# A nanobody against ferrous iron transport protein A

The target was bacterial ferrous iron transport protein A.

Target sequence: MRKRHRQRGHPEESAEDTLPLTALRVGEAGTVRELRLHDHTIAQKLLALGVVPGVRVKVVQRFPVYVLQIGFTQIAIDHHLAKAVRVEPDTET

Starting nanobody, numbered sequentially rather than by an antibody scheme: QVQLQESGGGLVQAGGSLRLSCAASGSIVSNNRMTWYRQAPGKQREWVATMLSDGDPDYASSVEGRFTLSRDNAKNTVYLQMNSLKPEDTAVYYCNLAHQGTNYWGQGTQVTVSS

The predicted pose of the binder on its target:
């Protein structure tokens, strides 16, 4: 029988505790882990904006559109695009 | 310290409904995030729905239109109303509270949907 508290306090390598970017509040950050895409047009938009797996993003604004900080650059995306981005939230804030 | 307890799971026929509860004990301030995840046997745990204390709830596409989040602040409880249940909704449902830099998890509640 597996030890549940160890799994909870120590995320697995493929940590399935990711959230859509839309679930982060202003000031929260996370690392992109997956793009929920079946439409290559959406993928092209995210790639062109620098939103790719492994990149750290910080939510600067949630309304009227999402403004994300990536490095020294800010980008704006709508809710639909933000929801397609799955992140692992930072644990150090 | 905060503790979470899920309840409301059970066995239901396809097309039926259940309401899950996630009750938080302890001192909770505003500005939190309550998330439901679910994990079916042999599968990875997946995001289902999230409610921010200051925002509208959001849902995974697989449950949107069928599941509804609501909150009772007086009881520190979040509810997941699950309608039009399908066999693929069968899973252990976990609630997560992200509060003051810490994540709290419940023990899970089993939902089984028979065809």
């Amino acid at each position: 029988m597996r030890k549940r508290h160890r799994q909870r306090g120590h995320p697995e390598e493929s940590a399935e505790d990711t959230l859509p970017l839309t679930a982060l509040r202003v000031g929260e950050a996370g690392t992109v882990r997956e793009l929920r895409l079946h439409d290559h047009t959406i993928a092209q938009k995210l790639l062109a904006l620098g939103v790719v797996p492994g990149v750290r993003v910080k939510v600067v604004q949630r309304f009227p559109v999402y403004v994300l900080q990536i490095g020294f650059t800010q980008i704006a995306i709508d809710h639909h695009l933000a929801k397609a981005v799955r992140v692992e939230p930072d644990t150090e804030t | 310290q905060v503790q979470l307890q899920e309840s409301g799971g059970g066995l239901v026929q396809a097309g039926g409904s259940l309401r899950l509860s996630c009750a938080a004990s302890g001192s909770i301030v505003s500005n939190n995030r309550m998330t439901w995840y679910r994990q079916a046997p042999g599968k990875q745990r997946e995001w289902v729905a999230t409610m921010l204390s200051d925002g509208d709830p959001d849902y995974a596409s697989s449950v949107e239109g069928r599941f509804t989040l609501s909150r009772d602040n007086a009881k520190n409880t979040v509810y997941l109303q699950m309608n039009s249940l399908k066999p693929e909704d069968t899973a252990v449902y976990y609630c997560n509270l992200a509060h003051q830099g810490t994540n709290y998890w419940g023990q899970g509640t089993q939902v089984t949907v028979s065809s």

All structures and binding effects here are computational inferences, not observations.

## The loops around the target's Arg25

After the first step, H99Y+G101I, predicted affinity was about level with the start. Both CDR3 substitutions added bulk but little contact. Tyr99 grazed the target's Arg25, and Ile101 brushed its Thr91, Glu92 and Thr93, where glycine had brushed only Thr91. The binder shifted position, and the starting design was kept.

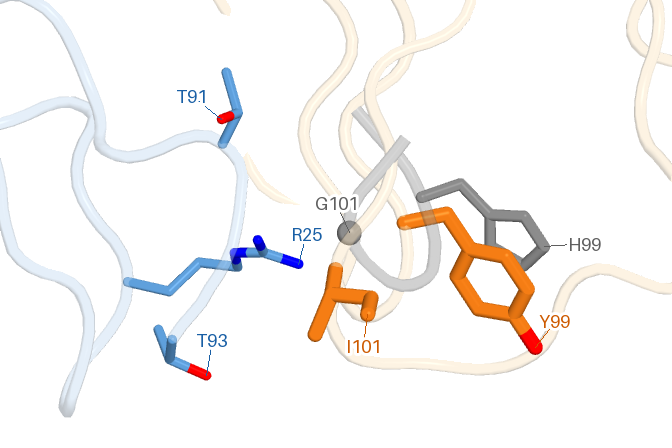
H99Y+G101I near the target's Arg25, Thr91 and Thr93, with old side chains in gray, new ones in orange and target residues in blue. Here and below, any dashes link polar atoms that lie close in one sampled model; the text goes by what most predictions agree on, which may be fewer bonds.

Following N31D+T50I+L52F+G101Y, the binder was predicted to bind far less tightly. Its Asn31 had hydrogen-bonded to the target's Arg25, while Thr50 and Leu52 in CDR2 had rested against the target's Ala23. Larger side chains may have crowded that patch, but the variant could not be placed reliably enough to tell.

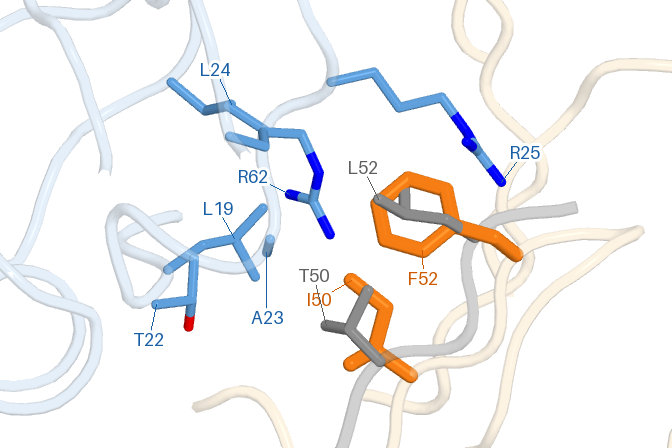
T50I+L52F beside the target's Thr22, Ala23, Leu24 and Arg25.

## The contacts with Leu19, Glu28 and His79

Given T35P+D58E, expected binding was diminished. The binder's Thr35 had leaned on the target's Leu19, and Asp58 had hydrogen-bonded to the target's Thr22 and His79 and formed a salt bridge with its Lys83. Glutamate kept the charge at greater length, while proline removed a backbone hydrogen-bond donor. The variant's position was uncertain, and either substitution could have been responsible.

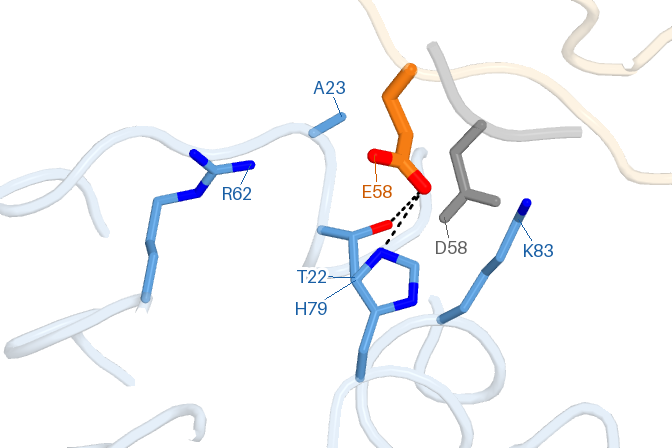
D58E with the target's Thr22, His79 and Lys83.

What N32I+D58G did was sharply reduce predicted binding. Asn32 in CDR1 had made a hydrogen bond to the target's Arg25 involving the backbone, and glycine at 58 left no side chain to reach the target's Thr22, His79 or Lys83. That deletion seemed a plausible cause, though no dependable complex emerged.

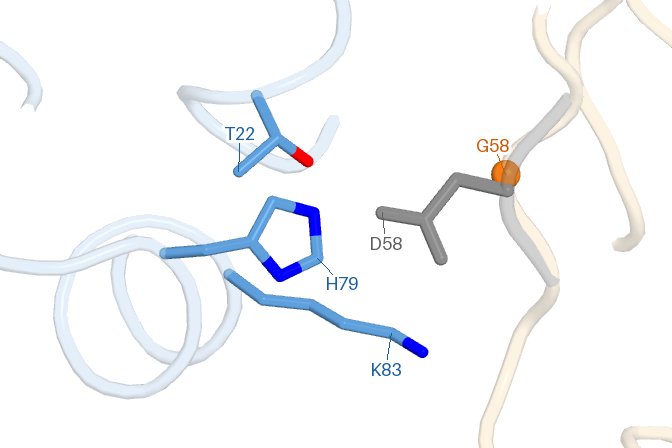
D58G, overlaid on the earlier pose, with the target's Thr22, His79 and Lys83.

Taken together, R33V+T35N appeared to strongly disfavor binding in the model. Arg33 in CDR1 had lain against the target's Leu19 and Ala23, hydrogen-bonded to the Ala23 backbone and paired with the target's Glu28. Valine had neither that reach nor that charge, and asparagine put a more polar group where Thr35 had met Leu19. The binding arrangement was unresolved.

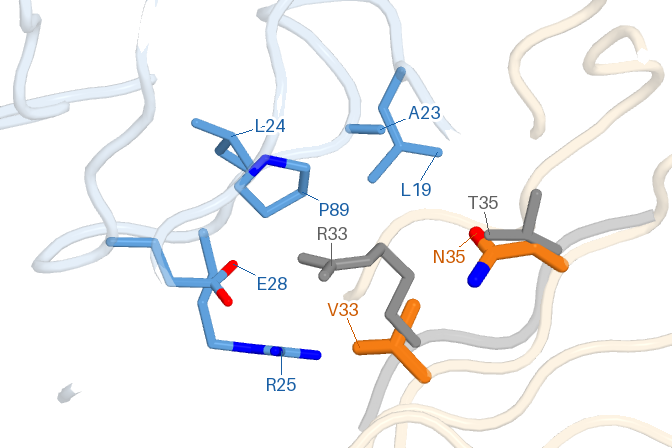
R33V+T35N, overlaid on the earlier pose, with the target's Leu19, Ala23 and Glu28.

After R33N+T50K, the binder showed a large loss in predicted affinity. Asparagine could not replace Arg33's salt bridge, and lysine brought a long, charged chain to where Thr50 had met the target's small, nonpolar Ala23. There was no trustworthy structure, but moving the positive charge evidently did not compensate.

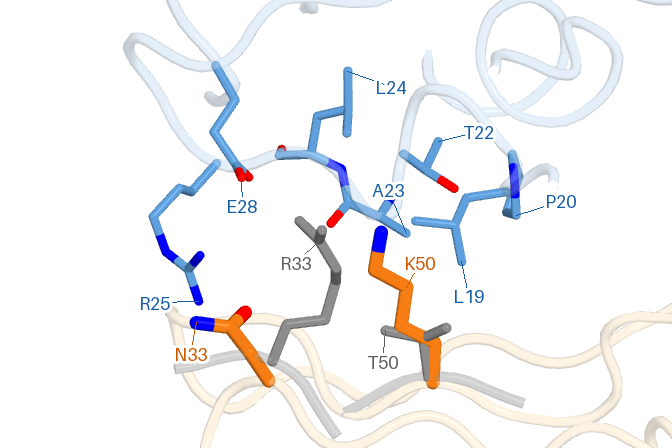
R33N+T50K, overlaid on the earlier pose, with the target's Leu19, Ala23 and Glu28.

Next came N32K+R33N+T35L+Y59D, which greatly worsened computed binding and left the docking uncertain. All four binder positions had touched the target, including Tyr59 through a backbone hydrogen bond with Lys83. Arg33 had again been removed, which suggested that it mattered, although it was never replaced alone. The starting design remained the best design so far.

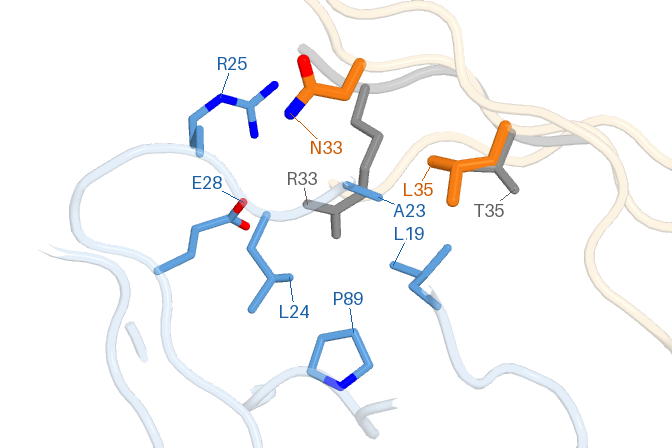
R33N+T35L, overlaid on the earlier pose, with the target's Leu19, Ala23 and Glu28.

## CDR2 along the target's Thr22 to Arg25

Following I28V+S53P+Q100K+N103S, the binder was predicted to bind more tightly. Ser53 in CDR2 had made no lasting contact, whereas Pro53 nestled against the target's Arg25. A proline ring can stiffen a loop and offer a nonpolar surface to arginine's long chain. The binder's Lys100 only grazed the target's Thr93, Val28 and Ser103 made no stable contacts, and Asn31 gained a backbone hydrogen bond with the target's Arg25. Pro53 was a likely contributor but was not tested alone, and all four substitutions were carried forward.

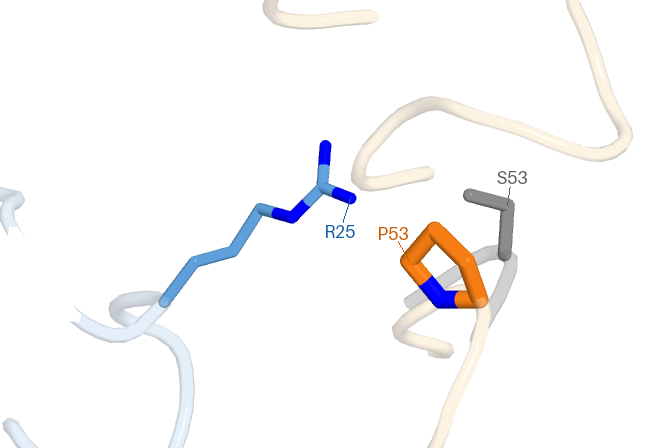
S53P beside the target's Arg25.

Given L52S+K100N, expected binding fell far below that of the best design so far. The binder's Leu52 had covered the target's Ala23 and Arg25, while Lys100 had made only a glancing contact. Small, polar serine probably left that patch poorly filled, though the model offered no firm placement. Together with the earlier phenylalanine variant, this hinted that leucine's size suited the site.

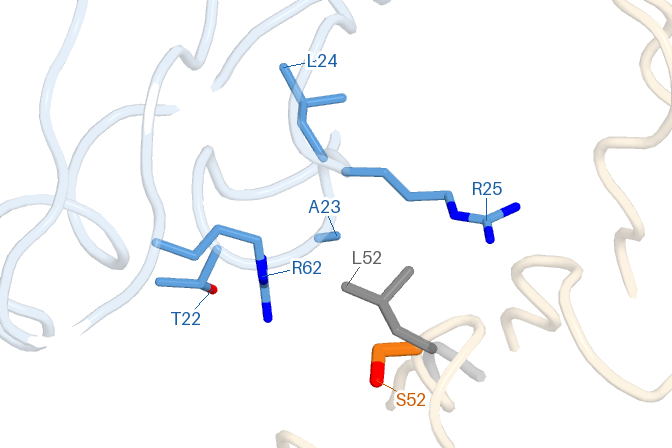
L52S, overlaid on the earlier pose, with the target's Ala23, Leu24 and Arg25.

What N31S+D58Q did was boost predicted binding. Ser31 kept the backbone hydrogen bond with the target's Arg25. Gln58 gave up the salt bridge with the target's Lys83, but retained hydrogen bonds to its Thr22 and His79 and added packing against Thr22. A negative charge was therefore dispensable here, and a neutral amide may have fitted the polar site better.

Elsewhere, the binder's Arg33 traded its contacts with the target's Ala23 for packing against Glu28 and Pro89, and the framework's Trp47 met the target's Leu19 as Thr35 let go of it. The pair joined the best design so far.

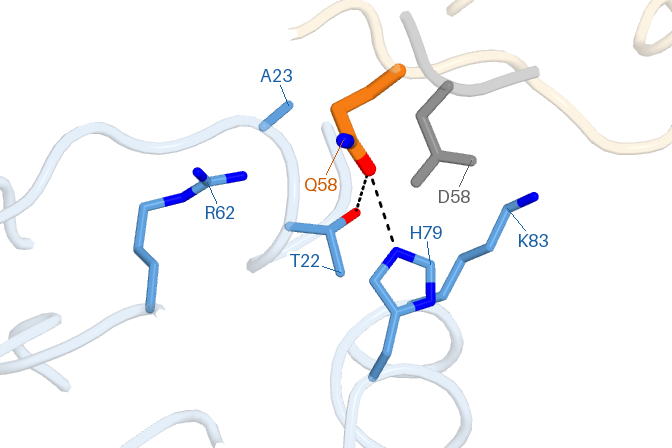
D58Q with the target's Thr22, His79 and Lys83.

## CDR3 and the target's C-terminal tail

Applied to this newer design, H99Y+G101I appeared to strongly disfavor binding in the model. Gly101 had only skimmed the target's Thr91 and Glu92, whereas Ile101 formed a backbone-to-backbone hydrogen bond with Glu92. Tyr99 found no partner, however, the binder shifted, and its framework Tyr37 lost a hydrogen bond to the backbone of the target's Thr18. A pair that had been neutral at the start thus behaved differently in a new background.

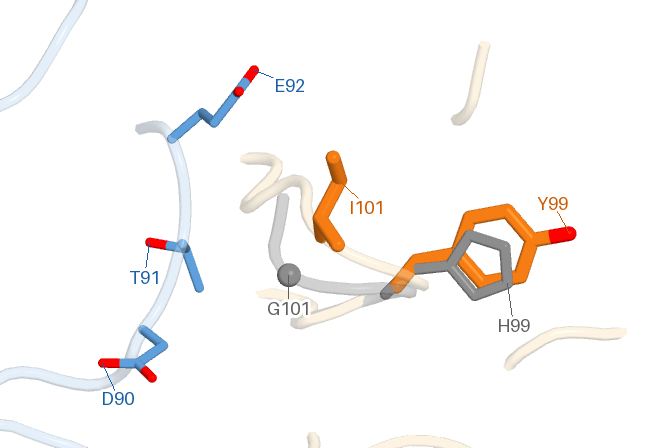
H99Y+G101I near the target's Asp90, Thr91 and Glu92.

After G101I+T102H, predicted affinity was far below that of the best design so far. Ile101 pressed against the target's Thr91 and Glu92, while His102, like the threonine before it, made no lasting contact. The binder again moved, and its Arg33 stopped packing against the target's Glu28. The gain at the tail may have come at the expense of the fit elsewhere.

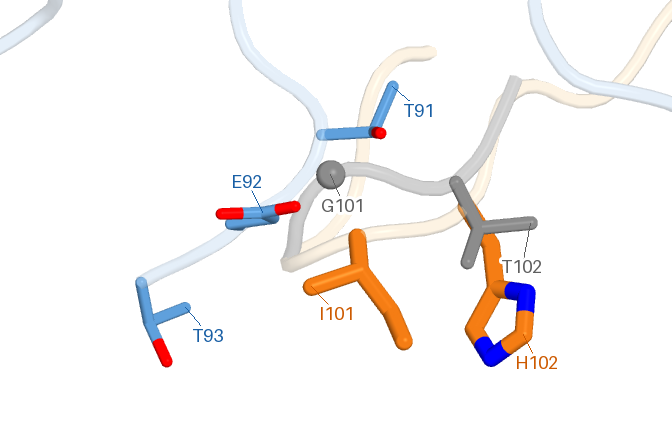
G101I+T102H, with the old binder overlaid on the new pose, beside the target's Thr91, Glu92 and Thr93.

Then came N32S+G101I, which improved computed binding. Ile101 again paired its backbone with that of the target's Glu92, this time without an overall shift. Ser32 dropped asparagine's faint contact with the target's Arg25, and Ser31 lost its hydrogen bond there. Instead, the binder's Ala98 made a backbone hydrogen bond with Arg25, and Arg33 packed against Arg25 rather than Glu28, despite the like charges.

Both substitutions were carried forward. Since Ile101 had appeared in neutral, worse and better variants, its effect seemed to depend on the substitutions around it.

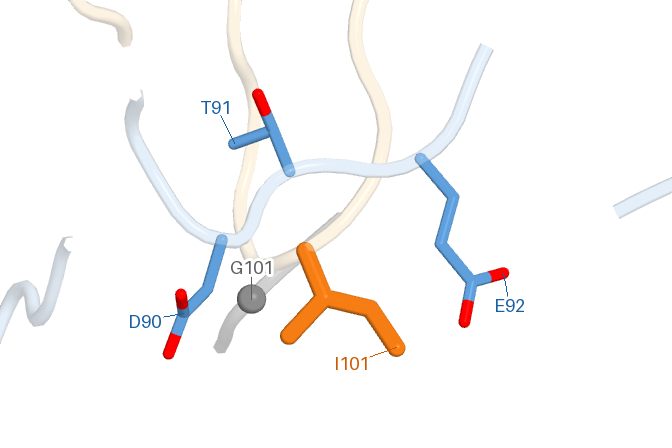
G101I with the target's Asp90, Thr91 and Glu92.

## The surface from Arg25 to Glu92

Following S31N+P53S, which restored two starting residues, the binder was predicted to bind far less tightly. Asn31 regained a backbone hydrogen bond with the target's Arg25, but Ser53 merely brushed the residue that proline had packed against. The binder's Leu52 and Arg33 also stopped packing on Arg25, and Arg33 left the target's Pro89. Added contact between Ile101 and the target's tail did not make up for it, suggesting that enclosing Arg25 was worth more than one hydrogen bond.

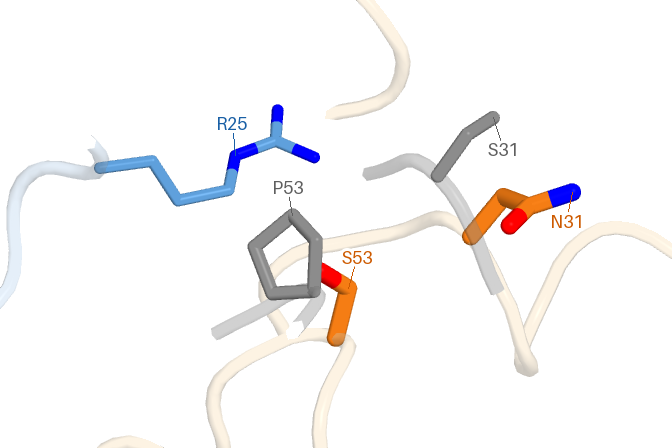
S31N+P53S around the target's Arg25.

Given I101A+T102V, expected binding was greatly diminished. Ala101 kept the backbone bond to the target's Glu92 and packed against Thr91 and Glu92, while Val102 made only marginal contact, much as threonine had. These local contacts did not explain the drop. Farther away, the binder's Arg33 came off the target's Arg25 and Asp54 lost a salt bridge with the target's Arg62, so the effect may have been indirect.

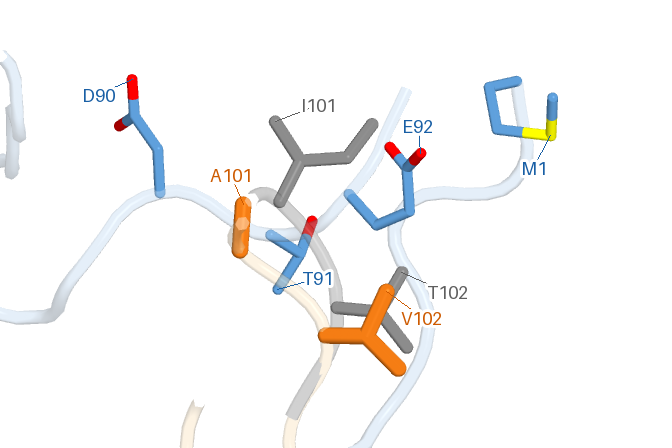
I101A+T102V with the target's Asp90, Thr91 and Glu92.

What R33G+D56L+Y59F+K100R did was sharply reduce predicted binding, leaving no credible complex. Glycine removed the side chain that had spanned the target's Leu19, Arg25 and Pro89 and paired with its Glu28. Leucine removed the charge that had linked Asp56 to the target's Arg62. The other two substitutions were conservative, so the loss of two salt-bridging residues was a reasonable, unproven explanation.

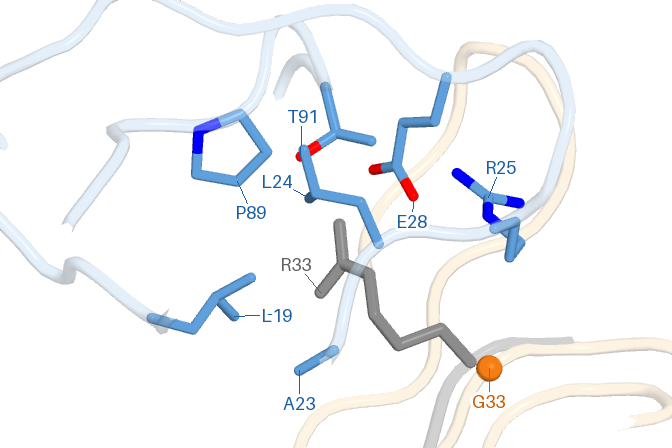
R33G, overlaid on the earlier pose, with the target's Leu19, Arg25, Glu28 and Pro89.

## The whole interface

The best design overall carried I28V+N31S+N32S+S53P+D58Q+Q100K+G101I+N103S. Its predicted binding was far better than that of the start, and its interface was modelled with confidence.

Final sequence: QVQLQESGGGLVQAGGSLRLSCAASGSVVSSSRMTWYRQAPGKQREWVATMLPDGDPQYASSVEGRFTLSRDNAKNTVYLQMNSLKPEDTAVYYCNLAHKITSYWGQGTQVTVSS

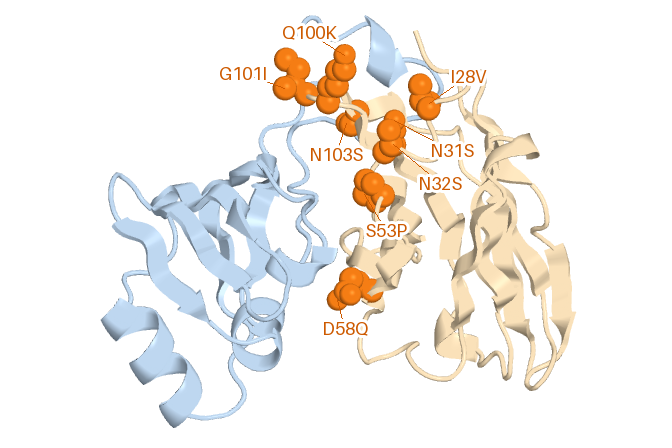
The final complex, with the target in pale blue, the binder in pale orange and side chains that differ from the start as orange spheres.

The predictions favored close packing over the target's Ala23 and Arg25, supplied by the binder's compact Thr50, medium-sized hydrophobic Leu52 and rigid Pro53. They also favored a long, positive Arg33 reaching the target's Glu28, and a neutral, hydrogen-bonding Gln58 at its Thr22. In CDR3, the binder's Ala98 and Lys100 made backbone hydrogen bonds with the target's Arg25, while Ile101 and Ser103 paired with the backbone of its Glu92.

Around this core, the modelled interface matched charges: the binder's Asp54 and Asp56 with the target's Arg62, Glu64 with Lys83, and Arg45 with Asp17. The framework's aromatic Trp47 covered the target's Leu19, Pro20 and Ala23, and its Tyr37 and Trp105 lay against the target's Asp17.

The predictions disfavored variants that replaced Arg33, changed the size of Leu52, put larger residues at 50, reverted Pro53 or stripped the side chain from 58. Extra bulk at 99 or 102 brought no predicted benefit either. Because substitutions always came in groups, these preferences are inferences from combinations.